Scientist: The target is the tRNA(fMet)-specific endonuclease VapC from Planctomycetia.

Target sequence: MKFLLDTDICSANLKGHHAVCSRCAQYRGRLYASTVTVGELFTWALRSKAPPNRLADILAFLSEVTVLDLDWAVAWKFAEIRALLFDMGSPPPDMDLVNAATALVHGLTMVTHNTQV

Starting minibinder: DDDDDLEKILKGVDKLRKKLGIPPQGEGIIPIIVNWIDEDLFSLSIILPDSNGDIFNIYAPYDMDSDDDDEMEKVLEEIEKKLKEYVARLKQ

Predicted complex (target, then binder):
């Protein structure tokens, strides 16, 4: 079982959220992130309000996950999903579609963190 | 023994989709999304397109603190019931 982490999971882990940190430790070596998620984490580090240590913390976290590129296979899957969802009239944000396509191409289970019931 | 509760449920869902003739992830199904809610609580969202252009969503919370084997069986039975409803909608 291998997991593709979204930005909410990654940020919760970096903020020290107990349940998320425990899960990340449990599944060590089976955690993946897309380069889109990496870009979102770097954006978070480059915000004017970011503490000076955030970038270093992100780099340390990323050293423990496998980062997956937006390659030709992912791009083709993204196009397939996007065309289907356009035909249905309900496309989600493109960054979410890239993550969905990455998960589908690599046989990963998508993971999020939302405490709202 | 080798699988935790999350892995067991995901394997169970895969067996149910095969039994019901539902294509695997990557053949027109949006991926299963796992929400890590709390240390002992997760949920699955199984998102399936129906023939009307709508999204059929199966939501299944699971409490890992339960040692009751009946609880996992009950969750999988509820998922199977909803997957059968999905298949029935495709035949309309």
């Amino acid at each position: 079982m291998k997991f593709l982490l979204d930005t909410d999971i990654c940020s919760a882990n970096l903020k020290g959220h107990h349940a998320v940190c425990s899960r990340c430790a449990q599944y060590r070596g089976r955690l993946y992130a897309s380069t889109v998620t990496v870009g979102e984490l770097f954006t978070w580090a480059l915000r004017s309000k970011a503490p000076p240590n955030r970038l270093a913390d992100i780099l340390a976290f990323l050293s423990e996950v496998t980062v997956l590129d937006l390659d030709w296979a992912v791009a083709w899957k993204f196009a397939e999903i996007r065309a289907l969802l356009f035909d249905m009239g309900s496309p989600p944000p493109d960054m979410d579609l890239v993550n969905a396509a990455t998960a589908l191409v690599h046989g990963l289970t998508m993971v999020t963190h939302n405490t709202q019931v | 023994d080798d699988d935790d509760d999350l892995e067991k449920i995901l394997k169970g869902v895969d067996k149910l989709r095969k039994k019901l003739g539902i294509p695997p992830q990557g053949e027109g199904i949006i991926p299963i999304i796992v929400n890590w809610i709390d240390e002992d609580l997760f949920s699955l969202s199984i998102i399936l397109p129906d023939s009307n252009g709508d999204i059929f969503n199966i939501y299944a919370p699971y409490d890992m603190d339960s040692d009751d084997d009946d609880e996992m069986e009950k969750v999988l039975e509820e998922i199977e019931k909803k997957l059968k409803e999905y298949v029935a909608r495709l035949k309309q």

Colleague: Every structure and binding outcome here is a computed prediction, not a measurement.

Scientist: What does V34N do? The binder's Val34, in its first strand, touches the target's Thr109 and makes backbone hydrogen bonds with target Met110 and Thr112.

Colleague: It ranks far worse than the starting design, and the predicted placement is too uncertain to read contacts from. Valine's branched side chain suits a β-strand, while asparagine suits one poorly, so the substitution may unsettle the pairing between binder and target strands.

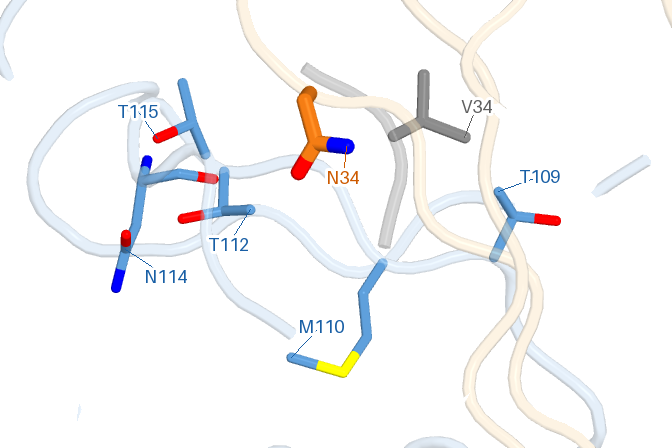
V34N near target Thr109, Met110 and Thr112, with the old side chain gray, the new one orange and target residues blue. Here and below, any dashes link polar atoms that lie close in one sampled model; a bond that most other predictions lack is treated as absent in the text.

Scientist: And W36F? Further along that strand, Trp36 contacts the target's Phe3, Leu5, Ile9, Arg23, Tyr27 and Val111, while its backbone hydrogen-bonds to Thr112 and His113.

Colleague: This variant is predicted to bind better and becomes the incumbent. Phe36 keeps those backbone bonds, but its ring reaches only target Ile9, Arg23 and Val111. Target Arg23 also gains contact with binder Met64 and loses hydrogen bonds to the backbone of binder Asp38 and Glu39. Perhaps the smaller ring fits this largely nonpolar site with less strain.

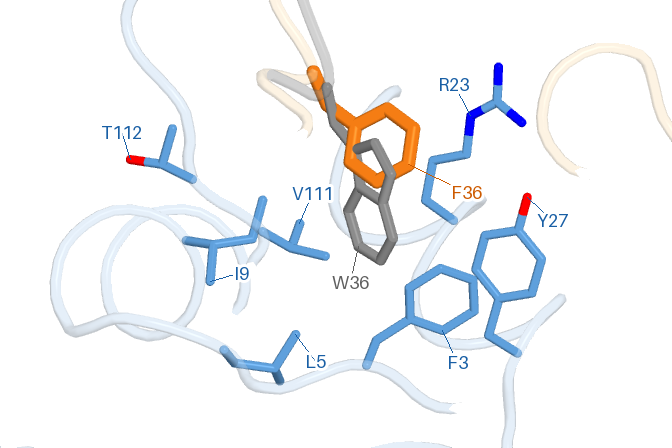
W36F among target Phe3, Leu5, Ile9, Arg23, Tyr27 and Val111.

Scientist: What about V34R? In the incumbent, Val34 engages the target through its backbone bonds to Met110 and Thr112.

Colleague: It scores far below the incumbent, again without a reliable placement. Arginine is long and charged, asparagine short and polar, and both give up valine's compact, nonpolar branching. That shape probably supports the strand even where the side chain has little contact with the target.

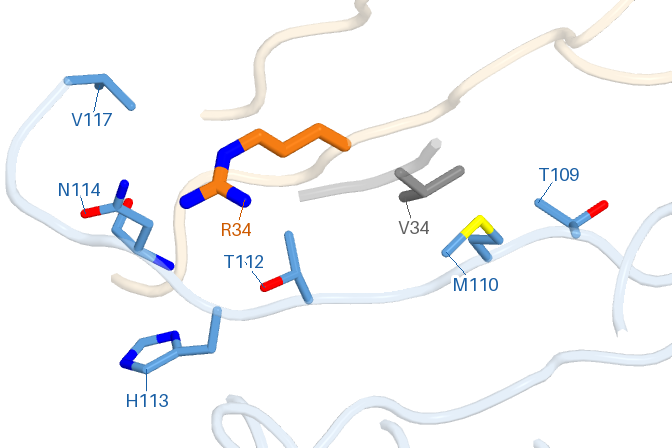
V34R laid onto the earlier design's pose, near target Thr109, Met110 and Thr112.

Scientist: Then P31L, near the start of the same strand. Pro31 lies against the target's Ala100, Ala103, Leu104 and Met110.

Colleague: The substitution is computed to be favorable, so it joins W36F in the incumbent. Leu31 contacts target Leu104 and Met110 but leaves the alanines. Elsewhere, binder Glu7, Leu10 and Ile32 pick up target Tyr27, Phe3 and Thr109, respectively, while binder Phe36 loses target Ile9. Leucine may fit this greasy patch well while freeing the strand from proline's rigid ring.

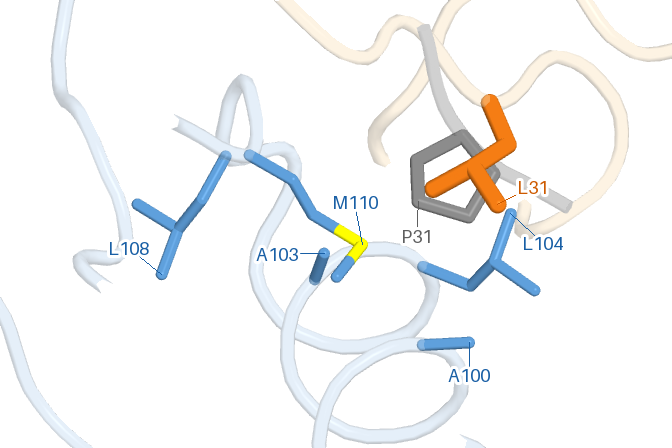
P31L beside target Ala100, Ala103, Leu104 and Met110.

Scientist: How does L31V fare, with Leu31 now touching the target's Leu104 and Met110?

Colleague: It ranks worse. Val31 keeps target Leu104 but loses Met110, and a new contact between binder Ile55 and target Leu85 does not compensate. Valine is probably too short to span both partners.

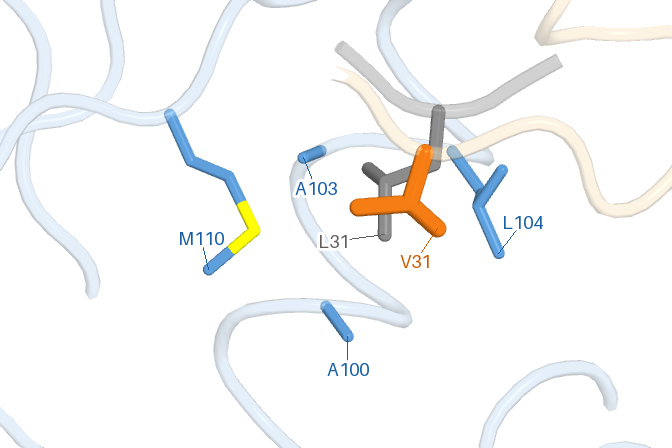
L31V beside target Leu104 and Met110.

Scientist: And L31F, putting an aromatic ring where leucine meets those same target residues?

Colleague: Predicted binding is much worse. Phe31 retains only target Met110. Binder Asp4 also loses a salt bridge to target Arg23, and binder Glu7 loses target Tyr27. The broad, rigid ring may shift the binder, which suggests that shape matters here as well as hydrophobicity.

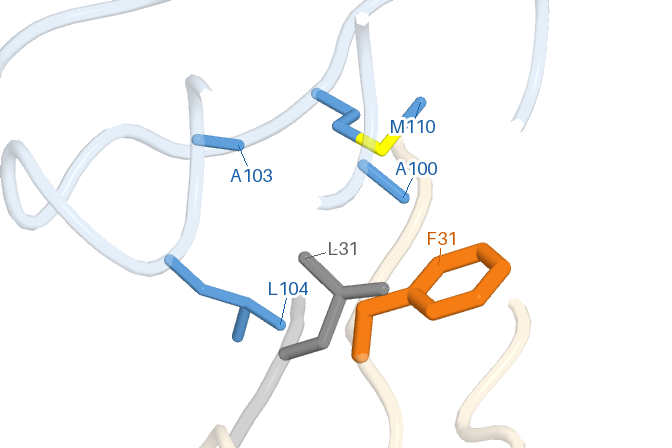
L31F near target Ala100, Ala103, Leu104 and Met110.

Scientist: In the binder's first helix, Glu7 touches the target's Tyr27 and forms a salt bridge with its Arg30. What happens with E7R?

Colleague: That is computed to be strongly unfavorable. Arg7 contacts target Met1 and brings a positive charge close to target Arg30. Exchanging attraction for repulsion is the likely cause.

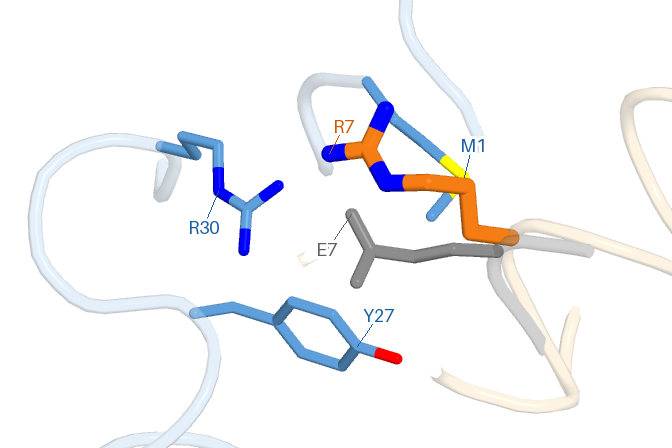
E7R with target Met1, Tyr27 and Arg30.

Scientist: What of I33M? Ile33, in the binder's first strand, rests against the target's Met110.

Colleague: It scores below the incumbent. Met33 still touches target Met110, and binder Glu39 gains target His18, so the contacts do not explain the decline. Flexible methionine may brace the strand less well than branched isoleucine.

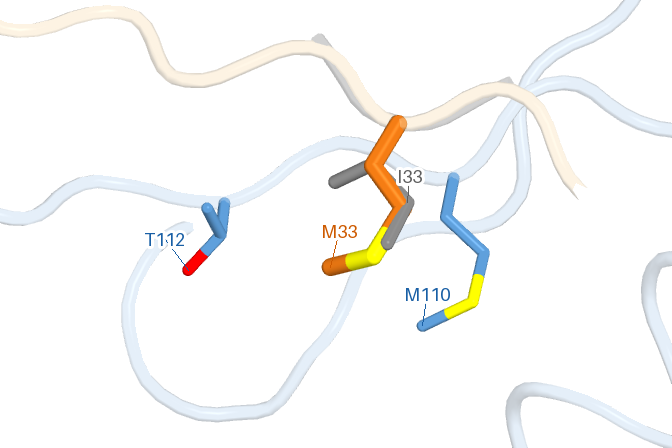
I33M near target Met110 and Thr112.

Scientist: Now Q25L, in a binder loop. Gln25 touches the target's Gly107 and hydrogen-bonds to the backbone of its Leu108.

Colleague: The variant ranks better and takes over as incumbent, carrying W36F and P31L with it. Leu25 keeps the contact with target Gly107 and gives up the hydrogen bond. An exposed hydrogen bond competes with water and may be worth little, so nonpolar cover could serve better, though no new contact accounts for the gain.

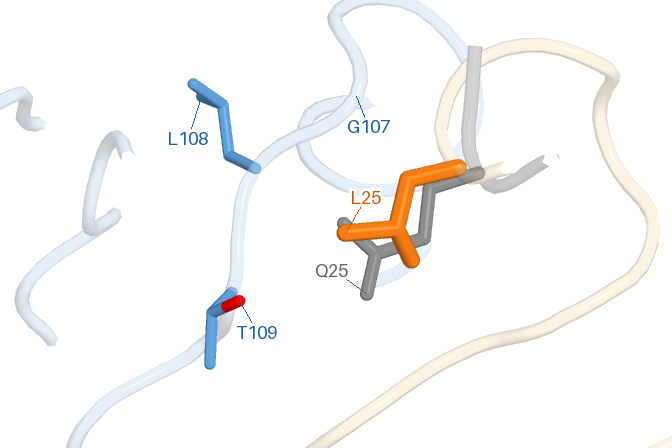
Q25L beside target Gly107, Leu108 and Thr109.

Scientist: Its neighbor Gly26 only grazes the target's Leu104, Val105, His106 and Gly107. What does G26L do?

Colleague: It is predicted to bind worse, although Leu26 contacts target Gly107 and binder Met64 settles against target Arg23. Glycine allows backbone angles that other residues resist, and this loop may need them.

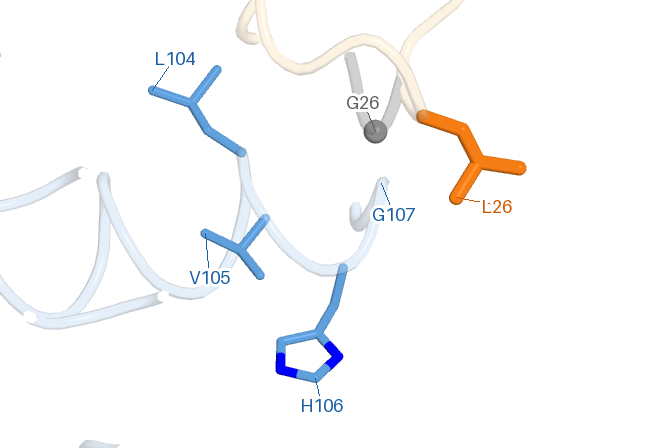
G26L near target Leu104, Val105, His106 and Gly107.

Scientist: How about P49R? Pro49, in the binder's second strand, has no persistent contact with the target.

Colleague: This one ranks far worse. Arg49 reaches target Leu84, and binder Met64 touches target Arg23. However, binder Leu10 and Lys11 lose target Phe3 and Met1, respectively, and the backbone hydrogen bond between binder Gly28 and target Lys77 disappears. Proline may help shape the binder, and a leucine offers arginine's charge no partner.

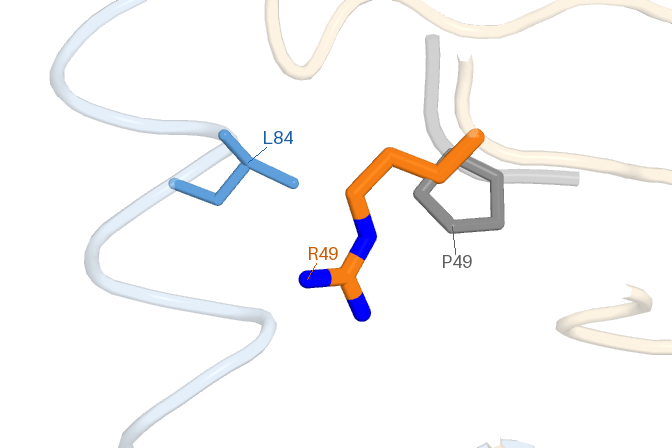
P49R with target Leu84.

Scientist: And G26I, at the binder glycine that skims the target from Leu104 to Gly107?

Colleague: It scores well below the incumbent, a large drop. Ile26 touches target His106, and binder Met64 again meets target Arg23, but binder Lys11 and Gly28 lose their contacts. Both bulky replacements fit the idea that the loop needs glycine's freedom, and isoleucine, branching close to the backbone, restricts it more than leucine does.

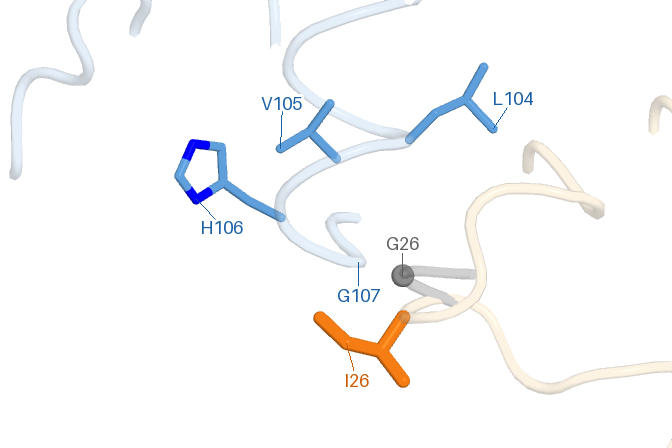
G26I near target Leu104, Val105, His106 and Gly107.

Scientist: What does S45T bring? Ser45 is in the binder's second strand, without any lasting target contact.

Colleague: It is computed to be unfavorable. Thr45 does not engage the target either. Binder Phe36 and Met64 gain target Tyr27 and Arg23, respectively, while the Lys11 and Gly28 contacts vanish again. Any effect of the added methyl group is presumably indirect.

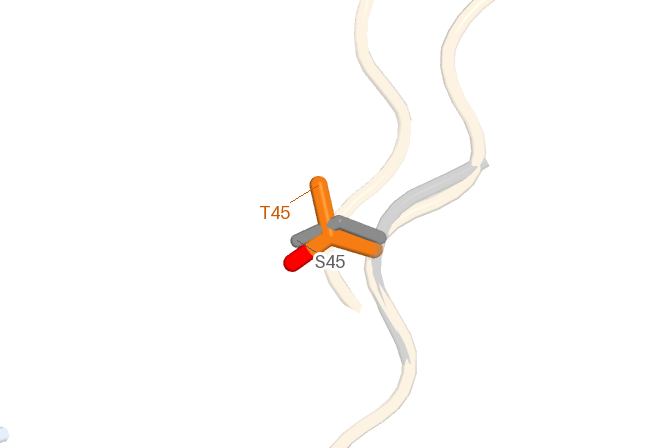
S45T, with no target residue close enough to be drawn.

Scientist: In the incumbent, the binder's loop residue Met64 only brushes the target's Arg23. What about M64E?

Colleague: The variant is predicted to bind far worse. Glu64 does form a salt bridge with target Arg23, while binder Lys11 and Gly28 lose their contacts. Binder Asp4 already pairs with that arginine in the incumbent, so another carboxylate may add little and crowd negative charge into an already acidic binder.

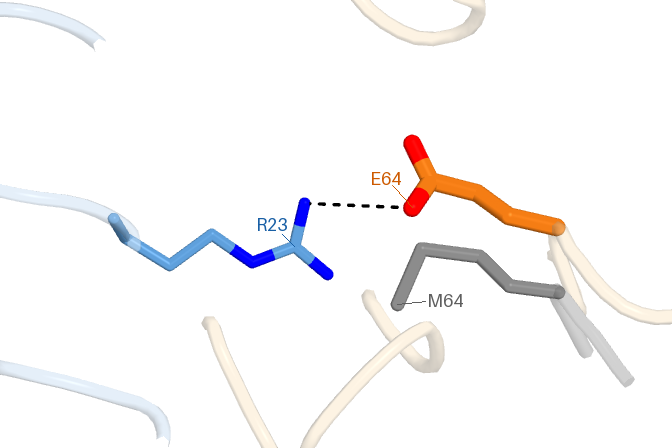
M64E with target Arg23.

Scientist: And D3E? Asp3, in the binder's N-terminal loop, holds no consistent contact with the target.

Colleague: It ranks much worse. Glu3 also stays clear of the target, binder Leu31 gains target Ala100, and binder Lys11 and Gly28 lose their partners. Those losses recur with such unrelated substitutions that they say little about this one, and the contacts leave the size of the drop unexplained.

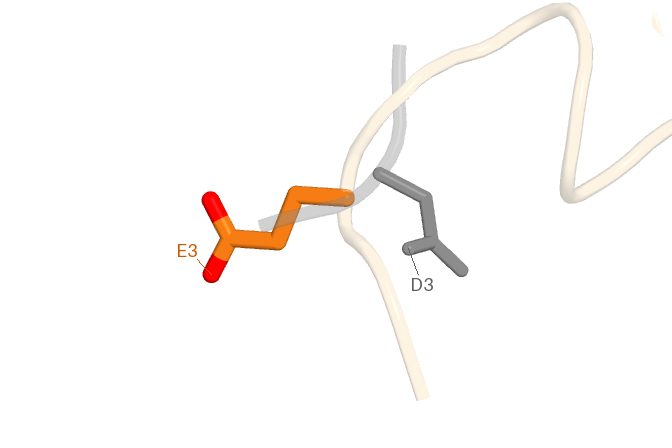
D3E, which has no target residue near enough to show.

Scientist: What does L31V do now that the incumbent includes Q25L? Leu31 still touches the target's Leu104 and Met110.

Colleague: Here it scores far below the incumbent. Val31 keeps target Met110 and loses Leu104, the reverse of before. Binder Leu6 and Met64 gain target Phe3 and Arg23, respectively, but binder Glu7 loses target Tyr27, and the Lys11 and Gly28 contacts go too. In both backgrounds, valine seems unable to bridge the patch as leucine does.

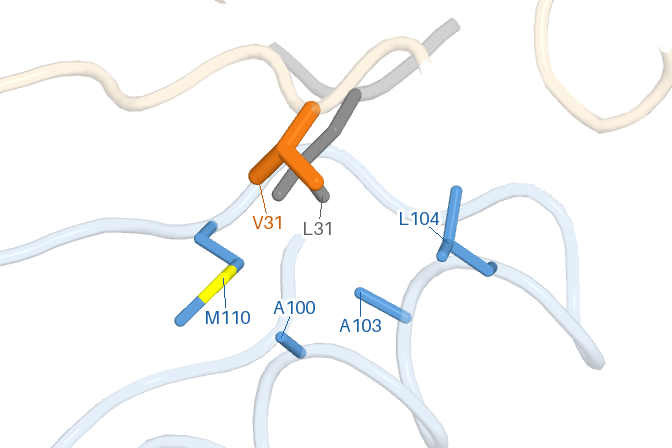
L31V near target Ala100, Ala103, Leu104 and Met110.

Scientist: Consider D4E. The binder's loop residue Asp4 forms a salt bridge with target Arg23, hydrogen-bonds to target Gln26 and Tyr27, and lies against that tyrosine.

Colleague: The substitution is computed to be highly unfavorable. Glu4 loses this network and merely grazes target Gln26. Binder Leu6 and Met64 again gain contacts, while Lys11 and Gly28 lose theirs. The charge is unchanged, so the extra methylene probably carries the carboxylate out of position.

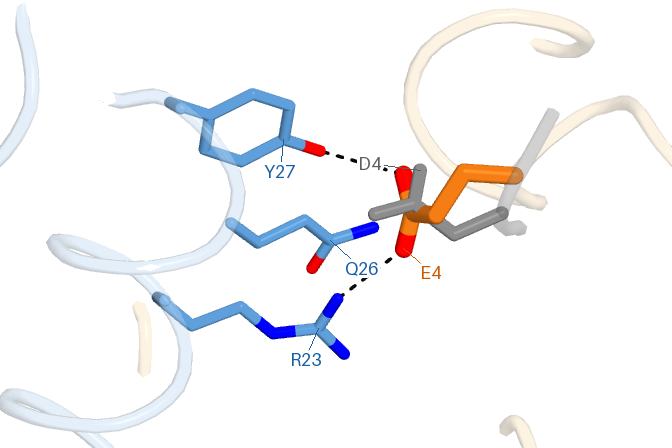
D4E with target Arg23, Gln26 and Tyr27.

Scientist: And E39T? Glu39, in the loop after the binder's first strand, touches the target's Ala19.

Colleague: It ranks about level with the incumbent, which stays in place. Thr39 makes only a glancing contact with target Ala19, suggesting that neither this contact nor the charge contributes much.

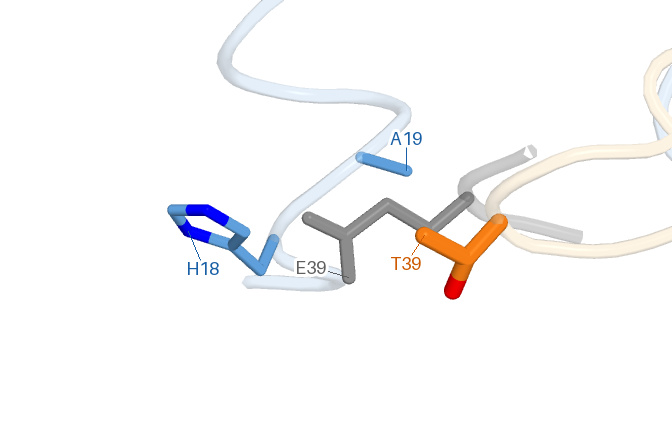
E39T near target His18 and Ala19.

Scientist: Which design comes out best overall?

Colleague: The one carrying Q25L/P31L/W36F. It ranks far better than the starting design, and its interface is predicted with confidence.

Final sequence: DDDDDLEKILKGVDKLRKKLGIPPLGEGIILIIVNFIDEDLFSLSIILPDSNGDIFNIYAPYDMDSDDDDEMEKVLEEIEKKLKEYVARLKQ

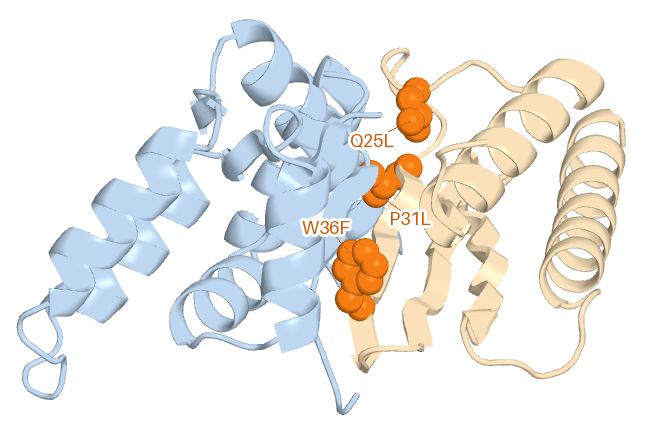
The whole final complex, with the target pale blue, the binder pale orange and side chains that differ from the start as orange spheres.

Scientist: So what does this target want from a binder?

Colleague: The predictions favor a strand, binder residues 31 to 36, whose backbone pairs with target Met110 and Thr112 and also hydrogen-bonds to His113. Along it, they prefer the branched, nonpolar Ile33 and Val34. At binder position 31, leucine spans target Leu104 and Met110 and outranks proline, valine and phenylalanine. At position 36, phenylalanine against target Arg23 and Val111 outranks the larger tryptophan.

The binder's N-terminal region supplies the charge pairing. The predictions favor a short aspartate at position 4 for target Arg23, Gln26 and Tyr27, and glutamate at position 7 for target Arg30. In the loop before the strand, they prefer leucine at 25, against target Gly107, followed by glycine. Binder position 39 tolerates threonine.

They disfavor asparagine or arginine at binder position 34, positive charge facing target Arg30, bulk at binder position 26 and another acid at 64. They also favor keeping binder Asp3, Ser45 and Pro49, although these make no sustained target contact. Extra contacts, even a new salt bridge, need not improve predicted binding.